Mutating a nanobody against a YokU family protein

The target is a YokU family protein from Bacillaceae, possibly a single domain of it: MQCKWCNSVNAFDSLEPAYWELPDGTRAVEMKDVPSIKCPDCDMVYIEEDMIEKIETHLMLINTKNLGATFTFKEFMDQPTLLKKNYFALNENS

The starting binder is a nanobody: QVQLVESGGGLVQAGGSLRLSCAVSGRTFSDLTVGWFRQAPGKEREFVATIRVRSGLRLYADSVKGRFTISRDTAKNMVFLQMNSLKIEDTALYYCAVSLDTSVIKIGPDYGYDYWGQGTQVTVSS

Predicted structure:
């Protein structure tokens, strides 16, 4: 794929660690295996905006108490969102 | 447009700690990505750590993971680099730099960093 920075066509998908402060400000967490792009020609490693937005949106929608200090992107994305339960609870046999 | 002033460098023994500071002015701080880079004599400037100020998203070079921590204080418009377990190879002139583009975060060459400080020297002795 094309590198965003050097116009190489040799960039490829990679899995990298990244660190976030939780929305409540209580702690920083390590997320492993974050989908990233690596360019072998300029050595740039980067996370694109749509992935950053996906992760940060999901952080606002889940209960983070069960994740600990270190977890994978897959474990993170597998957490149930709070909004889904509220919709079904409101629609049940009233 | 953006002014950057580094401080906190000095002489420290191997295994010791230092905390670098970068004061940022001239733009809304929360809209910035701030990075630390370093340059040893005769070497190319290399990436150390970066933080997306709004969200606290942080990345580190492999050579400093577990030893260095980047952080920010939004009330003071400051970014910090806490350096622990310092090694002789950490000796360098340390620069803070600002990127105005927060749409992506990156490790590697200093492409896309728009404003730079003058640097603060860190010297690690045996």
């Amino acid at each position: 794929m094309q590198c965003k920075w050097c116009n190489s066509v040799n960039a490829f998908d990679s899995l990298e660690p990244a660190y976030w402060e939780l929305p409540d400000g209580t702690r920083a967490v390590e997320m492993k295996d974050v989908p990233s792009i690596k360019c072998p020609d300029c050595d740039m490693v980067y996370i694109e905006e749509d992935m950053i937005e996906k992760i940060e949106t999901h952080l606002m929608l889940i209960n983070t108490k069960n994740l600990g200090a270190t977890f994978t992107f897959k474990e993170f994305m597998d957490q149930p969102t709070l909004l889904k339960k509220n919709y079904f609870a409101l629609n049940e046999n009233s | 447009q953006v002014q950057l002033v580094e401080s906190g460098g000095g002489l420290v023994q191997a295994g010791g700690s230092l905390r670098l500071s970068c004061a940022v002015s001239g733009r809304t701080f929360s809209d910035l990505t701030v990075g630390w880079f370093r340059q040893a004599p005769g070497k190319e400037r290399e990436f150390v750590a970066t933080i997306r100020v709004r969200s606290g998203l942080r990345l580190y070079a492999d050579s400093v993971k577990g030893r260095f921590t980047i952080s920010r204080d939004t009330a003071k418009n400051m970014v910090f680099l806490q350096m622990n377990s310092l090694k002789i190879e950490d000796t360098a002139l340390y620069y803070c730099a600002v990127s105005l583009d927060t749409s992506v975060i990156k490790i590697g060459p200093d492409y896309g960093y728009d404003y730079w400080g003058q640097g603060t020297q860190v010297t690690v002795s045996s």

The binder's CDR2 lies against the target strand around Tyr19 and Trp20 and reaches helical residues Ile52 and Glu56. CDR3 pairs its backbone with target Val45, Ile47 and Glu49, and leans on target Trp5 and Met44. All structures and binding effects here are computed, not measured. Numbering is sequential along each chain. Every mutation is in the binder, and each variant is compared with the working design, the best so far.

1. Q: Arg52 in CDR2 touches target Ile52 and forms a salt bridge with target Glu56. Is R52G an upgrade?

A: No, it is predicted to be a large downgrade. Glycine makes no lasting contact, and binder Ser55 also loses its hydrogen bond to Glu56. The arginine probably anchors CDR2 to the helix.

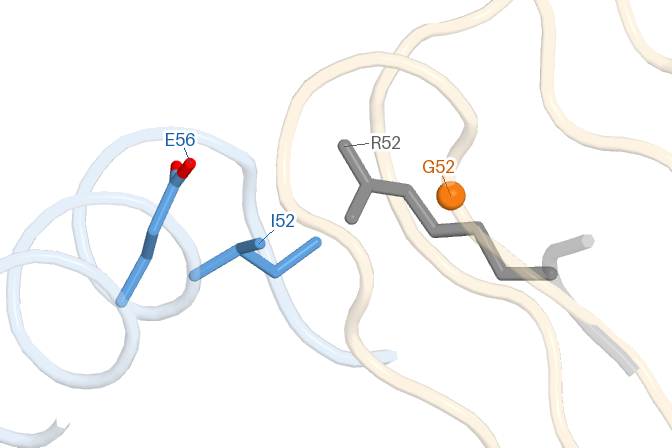
R52G beside target Ile52 and Glu56, with the old side chain gray, the new one orange and target residues blue. Dashes in these pictures mark polar contacts in a single prediction; the text goes by what most predictions agree on, which may be fewer bonds.

2. Q: Arg52 pairs with target Glu56, while Gly112 in CDR3 only grazes target Trp5. Should I prioritize R52H with G112W?

A: No, predicted binding falls sharply. Trp112 reaches target Lys4 and Trp5, but histidine, shorter and mostly uncharged, loses the salt bridge. That loss is a plausible cause, though the tryptophan may contribute.

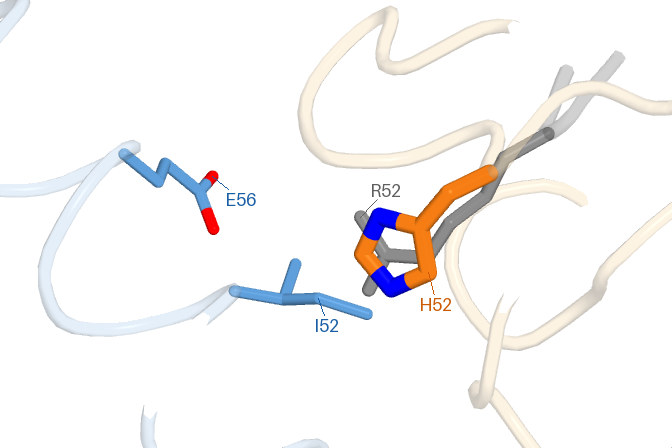
R52H with target Ile52 and Glu56.

3. Q: Ser55 hydrogen-bonds to target Glu56, and Tyr111 rests on target Trp5 and Met44. How would S55R with Y111G change the interaction?

A: It likely wouldn't, by prediction. Arg55 touches Glu56 without the hydrogen bond, and Gly111 leaves the interface. Either both old side chains are dispensable or the effects cancel. The starting sequence remains the working design.

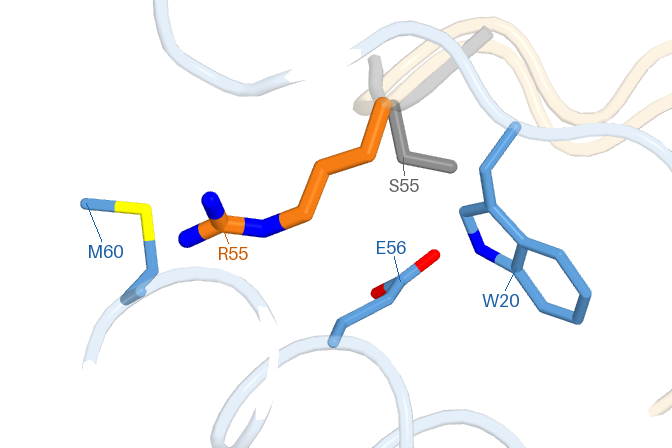
S55R with target Trp20, Glu56 and Met60.

4. Q: Lys106 in CDR3 lies against target Trp5, Met44 and Tyr46. Is K106R worth synthesizing for tighter binding?

A: Yes, modelled binding improves, and K106R enters the working design. Arginine has the same partners, so the contacts alone do not explain the gain. Its flat, charged guanidinium group may suit the aromatic rings better.

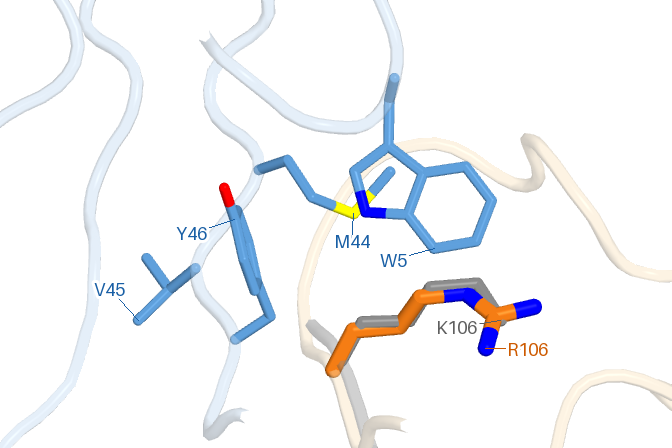
K106R with target Trp5, Met44, Val45 and Tyr46.

5. Q: Val104 contacts target Lys4, Trp5 and Tyr46, and Tyr111 contacts target Trp5, Cys42 and Met44. Is V104L with Y111T an upgrade?

A: No, the computed downgrade is large. Both new residues merely brush the target, and binder Ser103 loses its backbone bond to target Glu49. The longer leucine may push CDR3 out of place, but neither mutation is tested alone.

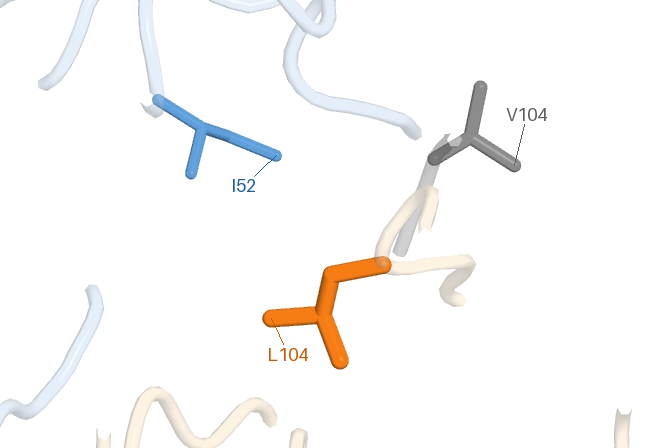
V104L near target Ile52, with the old binder laid onto the new pose.

6. Q: Arg106 spans target Trp5, Met44 and Tyr46. Should I prioritize R106A?

A: No, binding is expected to fall. Alanine still touches both aromatics but loses Met44, suggesting that a long side chain is needed to cover this patch.

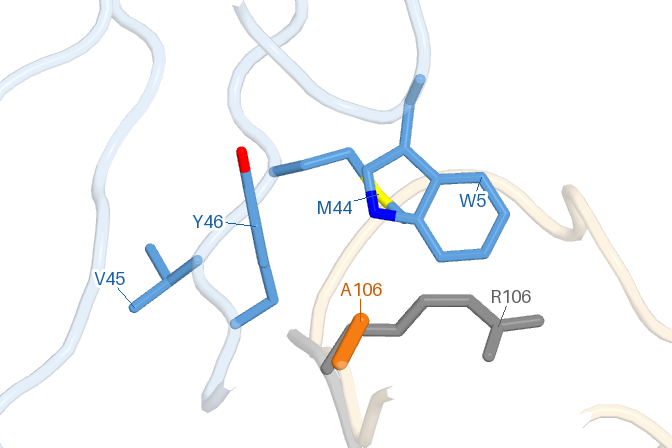
R106A with target Trp5, Met44, Val45 and Tyr46.

7. Q: Leu57 in CDR2 sits against target Trp20 and Ile52, and Arg106 covers target Trp5, Met44 and Tyr46. How would L57V with R106T change the interaction?

A: It is predicted to weaken it greatly. Val57 no longer reaches Ile52, Thr106 misses Tyr46, and binder Ile105 loses its packing with target Ile47. Both replacements may be too short, though their effects cannot be separated.

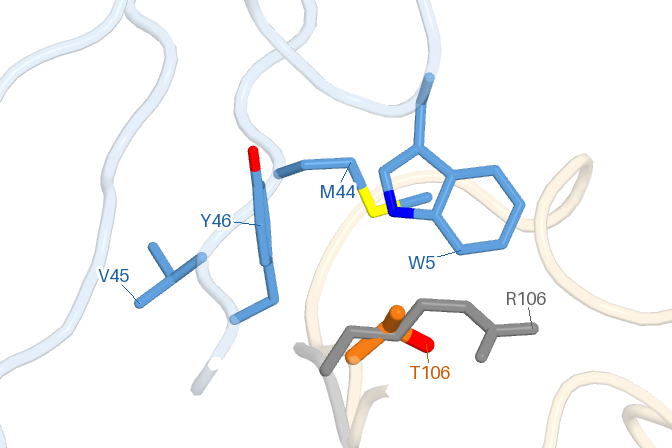
R106T with target Trp5, Met44, Val45 and Tyr46.

8. Q: Leu57 and Arg106 still make those same contacts. Is L57Y with R106N worth synthesizing?

A: No, it is predicted to bind far worse. The variant has no reliable modelled position on the target, so no new contacts can be read. Tyrosine could be too bulky, asparagine too short, or both.

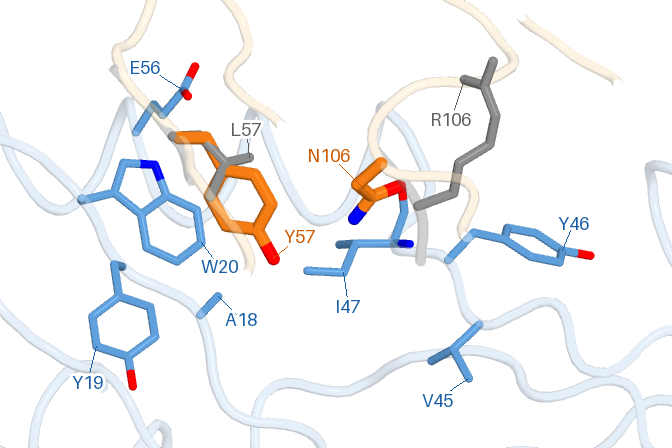
L57Y and R106N laid onto the earlier design's pose, with target residues including Trp20, Tyr46 and Ile47.

9. Q: Arg58 in CDR2 makes only a backbone hydrogen bond to target Tyr19, while Tyr111 touches target Trp5, Cys42 and Met44. Is R58F with Y111K an upgrade?

A: Yes, a predicted upgrade, and both join the working design. Phe58 keeps the backbone bond and lays its ring against target Tyr19, Trp20 and Ala28. Binder Gly56 gains a backbone bond to target Glu21, while Lys111 only skims Trp5. The added nonpolar burial is a plausible reason, but the gain belongs to the pair.

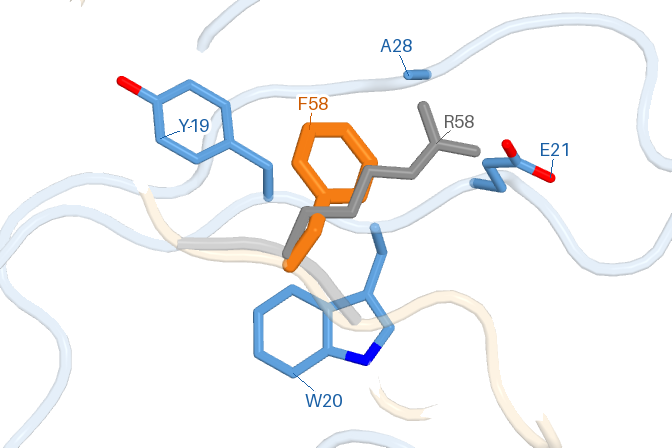
R58F with target Tyr19, Trp20, Glu21 and Ala28.

10. Q: Ser55 still hydrogen-bonds to target Glu56. Should I prioritize S55R alone?

A: There is no particular reason to, as predicted binding is about the same. Arg55 lies against Glu56 without forming a salt bridge, and binder Arg52 regains contact with target Ile52. The serine's bond appears replaceable, but the working design keeps it.

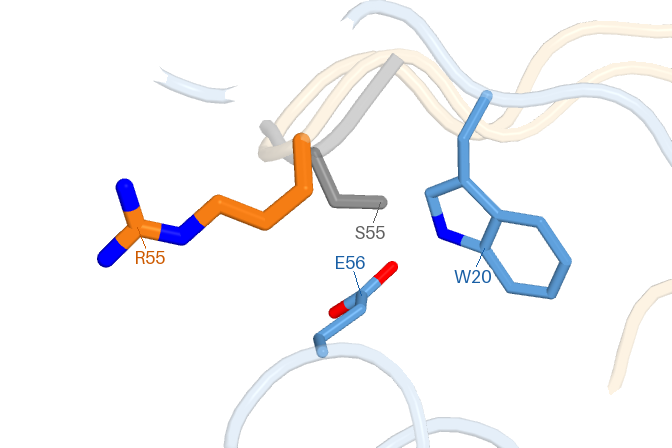
S55R with target Trp20 and Glu56.

11. Q: Arg52 pairs with target Glu56, and Ser103 both touches target Glu49 and bonds to its backbone. How would R52I with S103G change the interaction?

A: It would weaken it, by prediction. The new isoleucine meets target Ile52 but cannot form the salt bridge, and Gly103 keeps only the backbone bond. Either loss could matter, although the result fits the earlier replacements of Arg52.

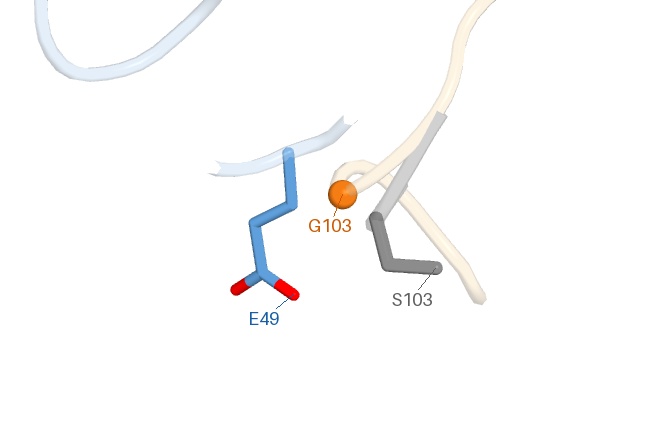
S103G with target Glu49.

12. Q: Phe58 nestles against target Tyr19, Trp20 and Ala28, and Arg106 against target Trp5, Met44 and Tyr46. Is F58R with R106V worth synthesizing?

A: No, expected binding is far worse. Arg58 forms a salt bridge with target Glu21, and Val106 shifts to target Ile47. Backbone bonds to target Tyr19, Glu21 and Glu49 disappear. The new charge pair apparently cannot repay the lost packing and strand pairing.

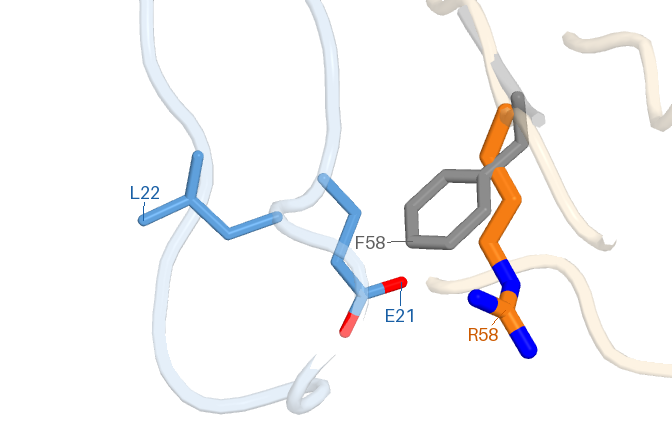
F58R with target Glu21 and Leu22, the old binder laid onto the new pose.

13. Q: Val104 now contacts target Lys4, Trp5, Tyr46 and Ile47. Is V104T an upgrade?

A: No, it is a computed downgrade, and threonine retains only Lys4. It has nearly valine's shape but swaps a methyl for a hydroxyl, so this largely hydrophobic spot probably disfavors the polarity.

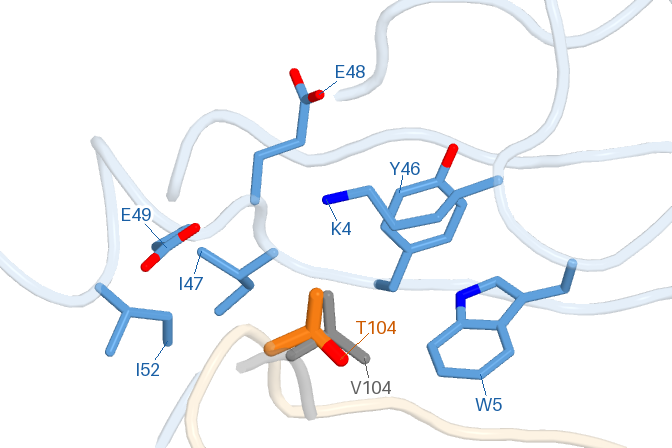
V104T with target residues including Lys4, Trp5, Tyr46 and Ile47.

14. Q: Leu57 fits against target Trp20 and Ile52. Should I prioritize L57Y alone?

A: No, predicted binding drops steeply, and again no dependable binding arrangement emerges. Tyrosine alone is enough to cause this, perhaps because its ring cannot fit between the target's strand and helix.

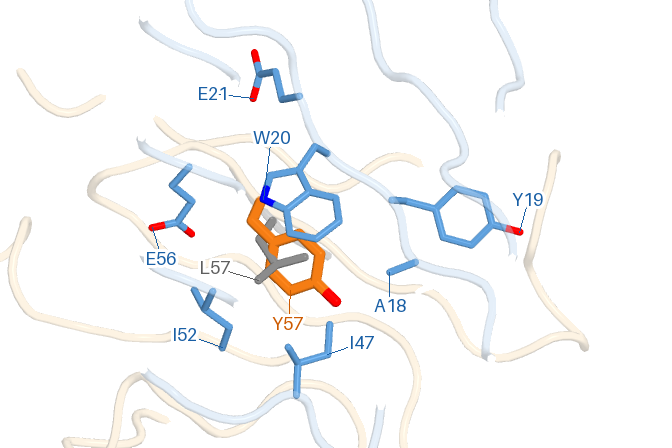
L57Y with target residues including Trp20, Ile47 and Ile52.

15. Q: Ser55 hydrogen-bonds to target Glu56. Ile105 touches target Ile47 and Ile52 and bonds to the Ile47 backbone. How would S55Y with I105L change the interaction?

A: It would greatly weaken the modelled interaction. Tyr55 touches Glu56 without a hydrogen bond, while Leu105 loses its backbone bond and makes only glancing contacts. Beta-branched isoleucine favors an extended strand, which may explain the loss, but the tyrosine cannot be ruled out.

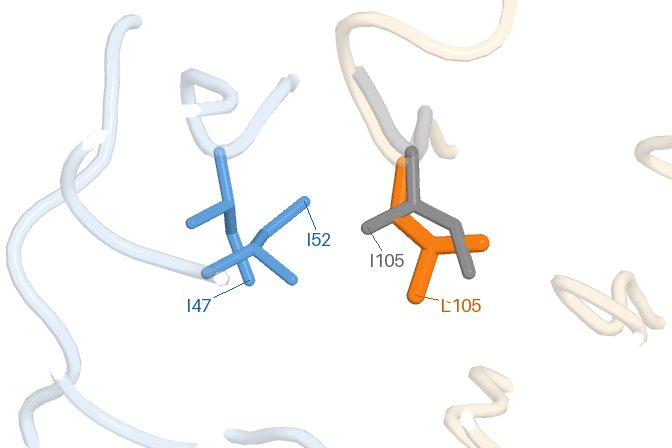
I105L with target Ile47 and Ile52.

16. Q: Thr33 in CDR1 has no persistent target contact, and Ser55 bonds to target Glu56. Is T33V with S55R worth synthesizing?

A: Yes, binding is predicted to improve, and both are kept. Arg55 rests against Glu56, while Val33 stays off the target. Because S55R alone made little difference to this same design, T33V seems to matter, by itself or in partnership. The contacts do not show why.

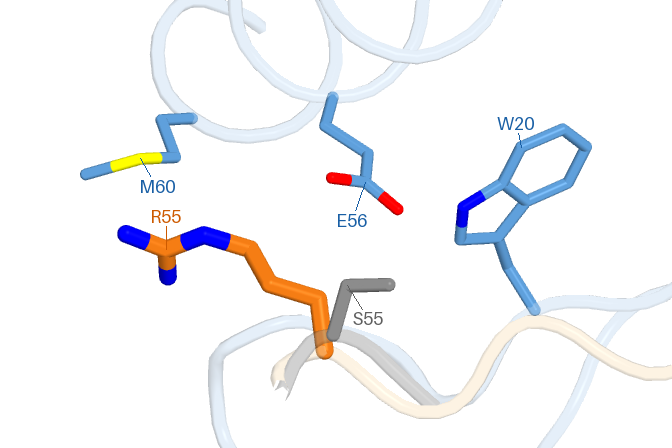
S55R with target Trp20, Glu56 and Met60.

The best design carries T33V, S55R, R58F, K106R and Y111K. It is predicted to bind far better than the start, with a confidently modelled interface: QVQLVESGGGLVQAGGSLRLSCAVSGRTFSDLVVGWFRQAPGKEREFVATIRVRRGLFLYADSVKGRFTISRDTAKNMVFLQMNSLKIEDTALYYCAVSLDTSVIRIGPDKGYDYWGQGTQVTVSS

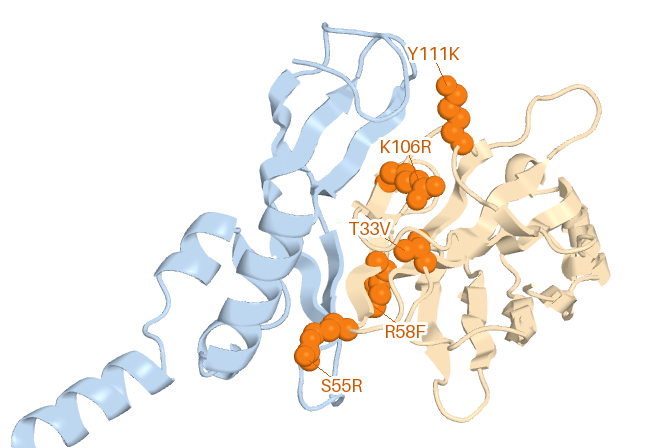
The final complex, target pale blue and binder pale orange, with side chains that differ from the start as orange spheres.

The predictions favor a binder that pairs its backbone with two stretches of the target: residues 56 and 58 with target Glu21 and Tyr19, and residues 103, 105 and 107 with target Glu49, Ile47 and Val45. In CDR2, they favor arginine at 52 for target Glu56, leucine at 57 against target Trp20 and Ile52, and phenylalanine at 58 over target Tyr19, Trp20 and Ala28. In CDR3, they favor nonpolar, beta-branched Val104 and Ile105, with a long arginine at 106 across target Trp5, Met44 and Tyr46. The support for Phe58 and Ile105 comes only from paired mutations.

Positions 55 and 111 look more tolerant, and Val33 is favored alongside Arg55. The predictions argue against losing the salt bridge at 52, placing tyrosine at 57, making 104 polar, shortening 106, or disturbing the backbone pairing.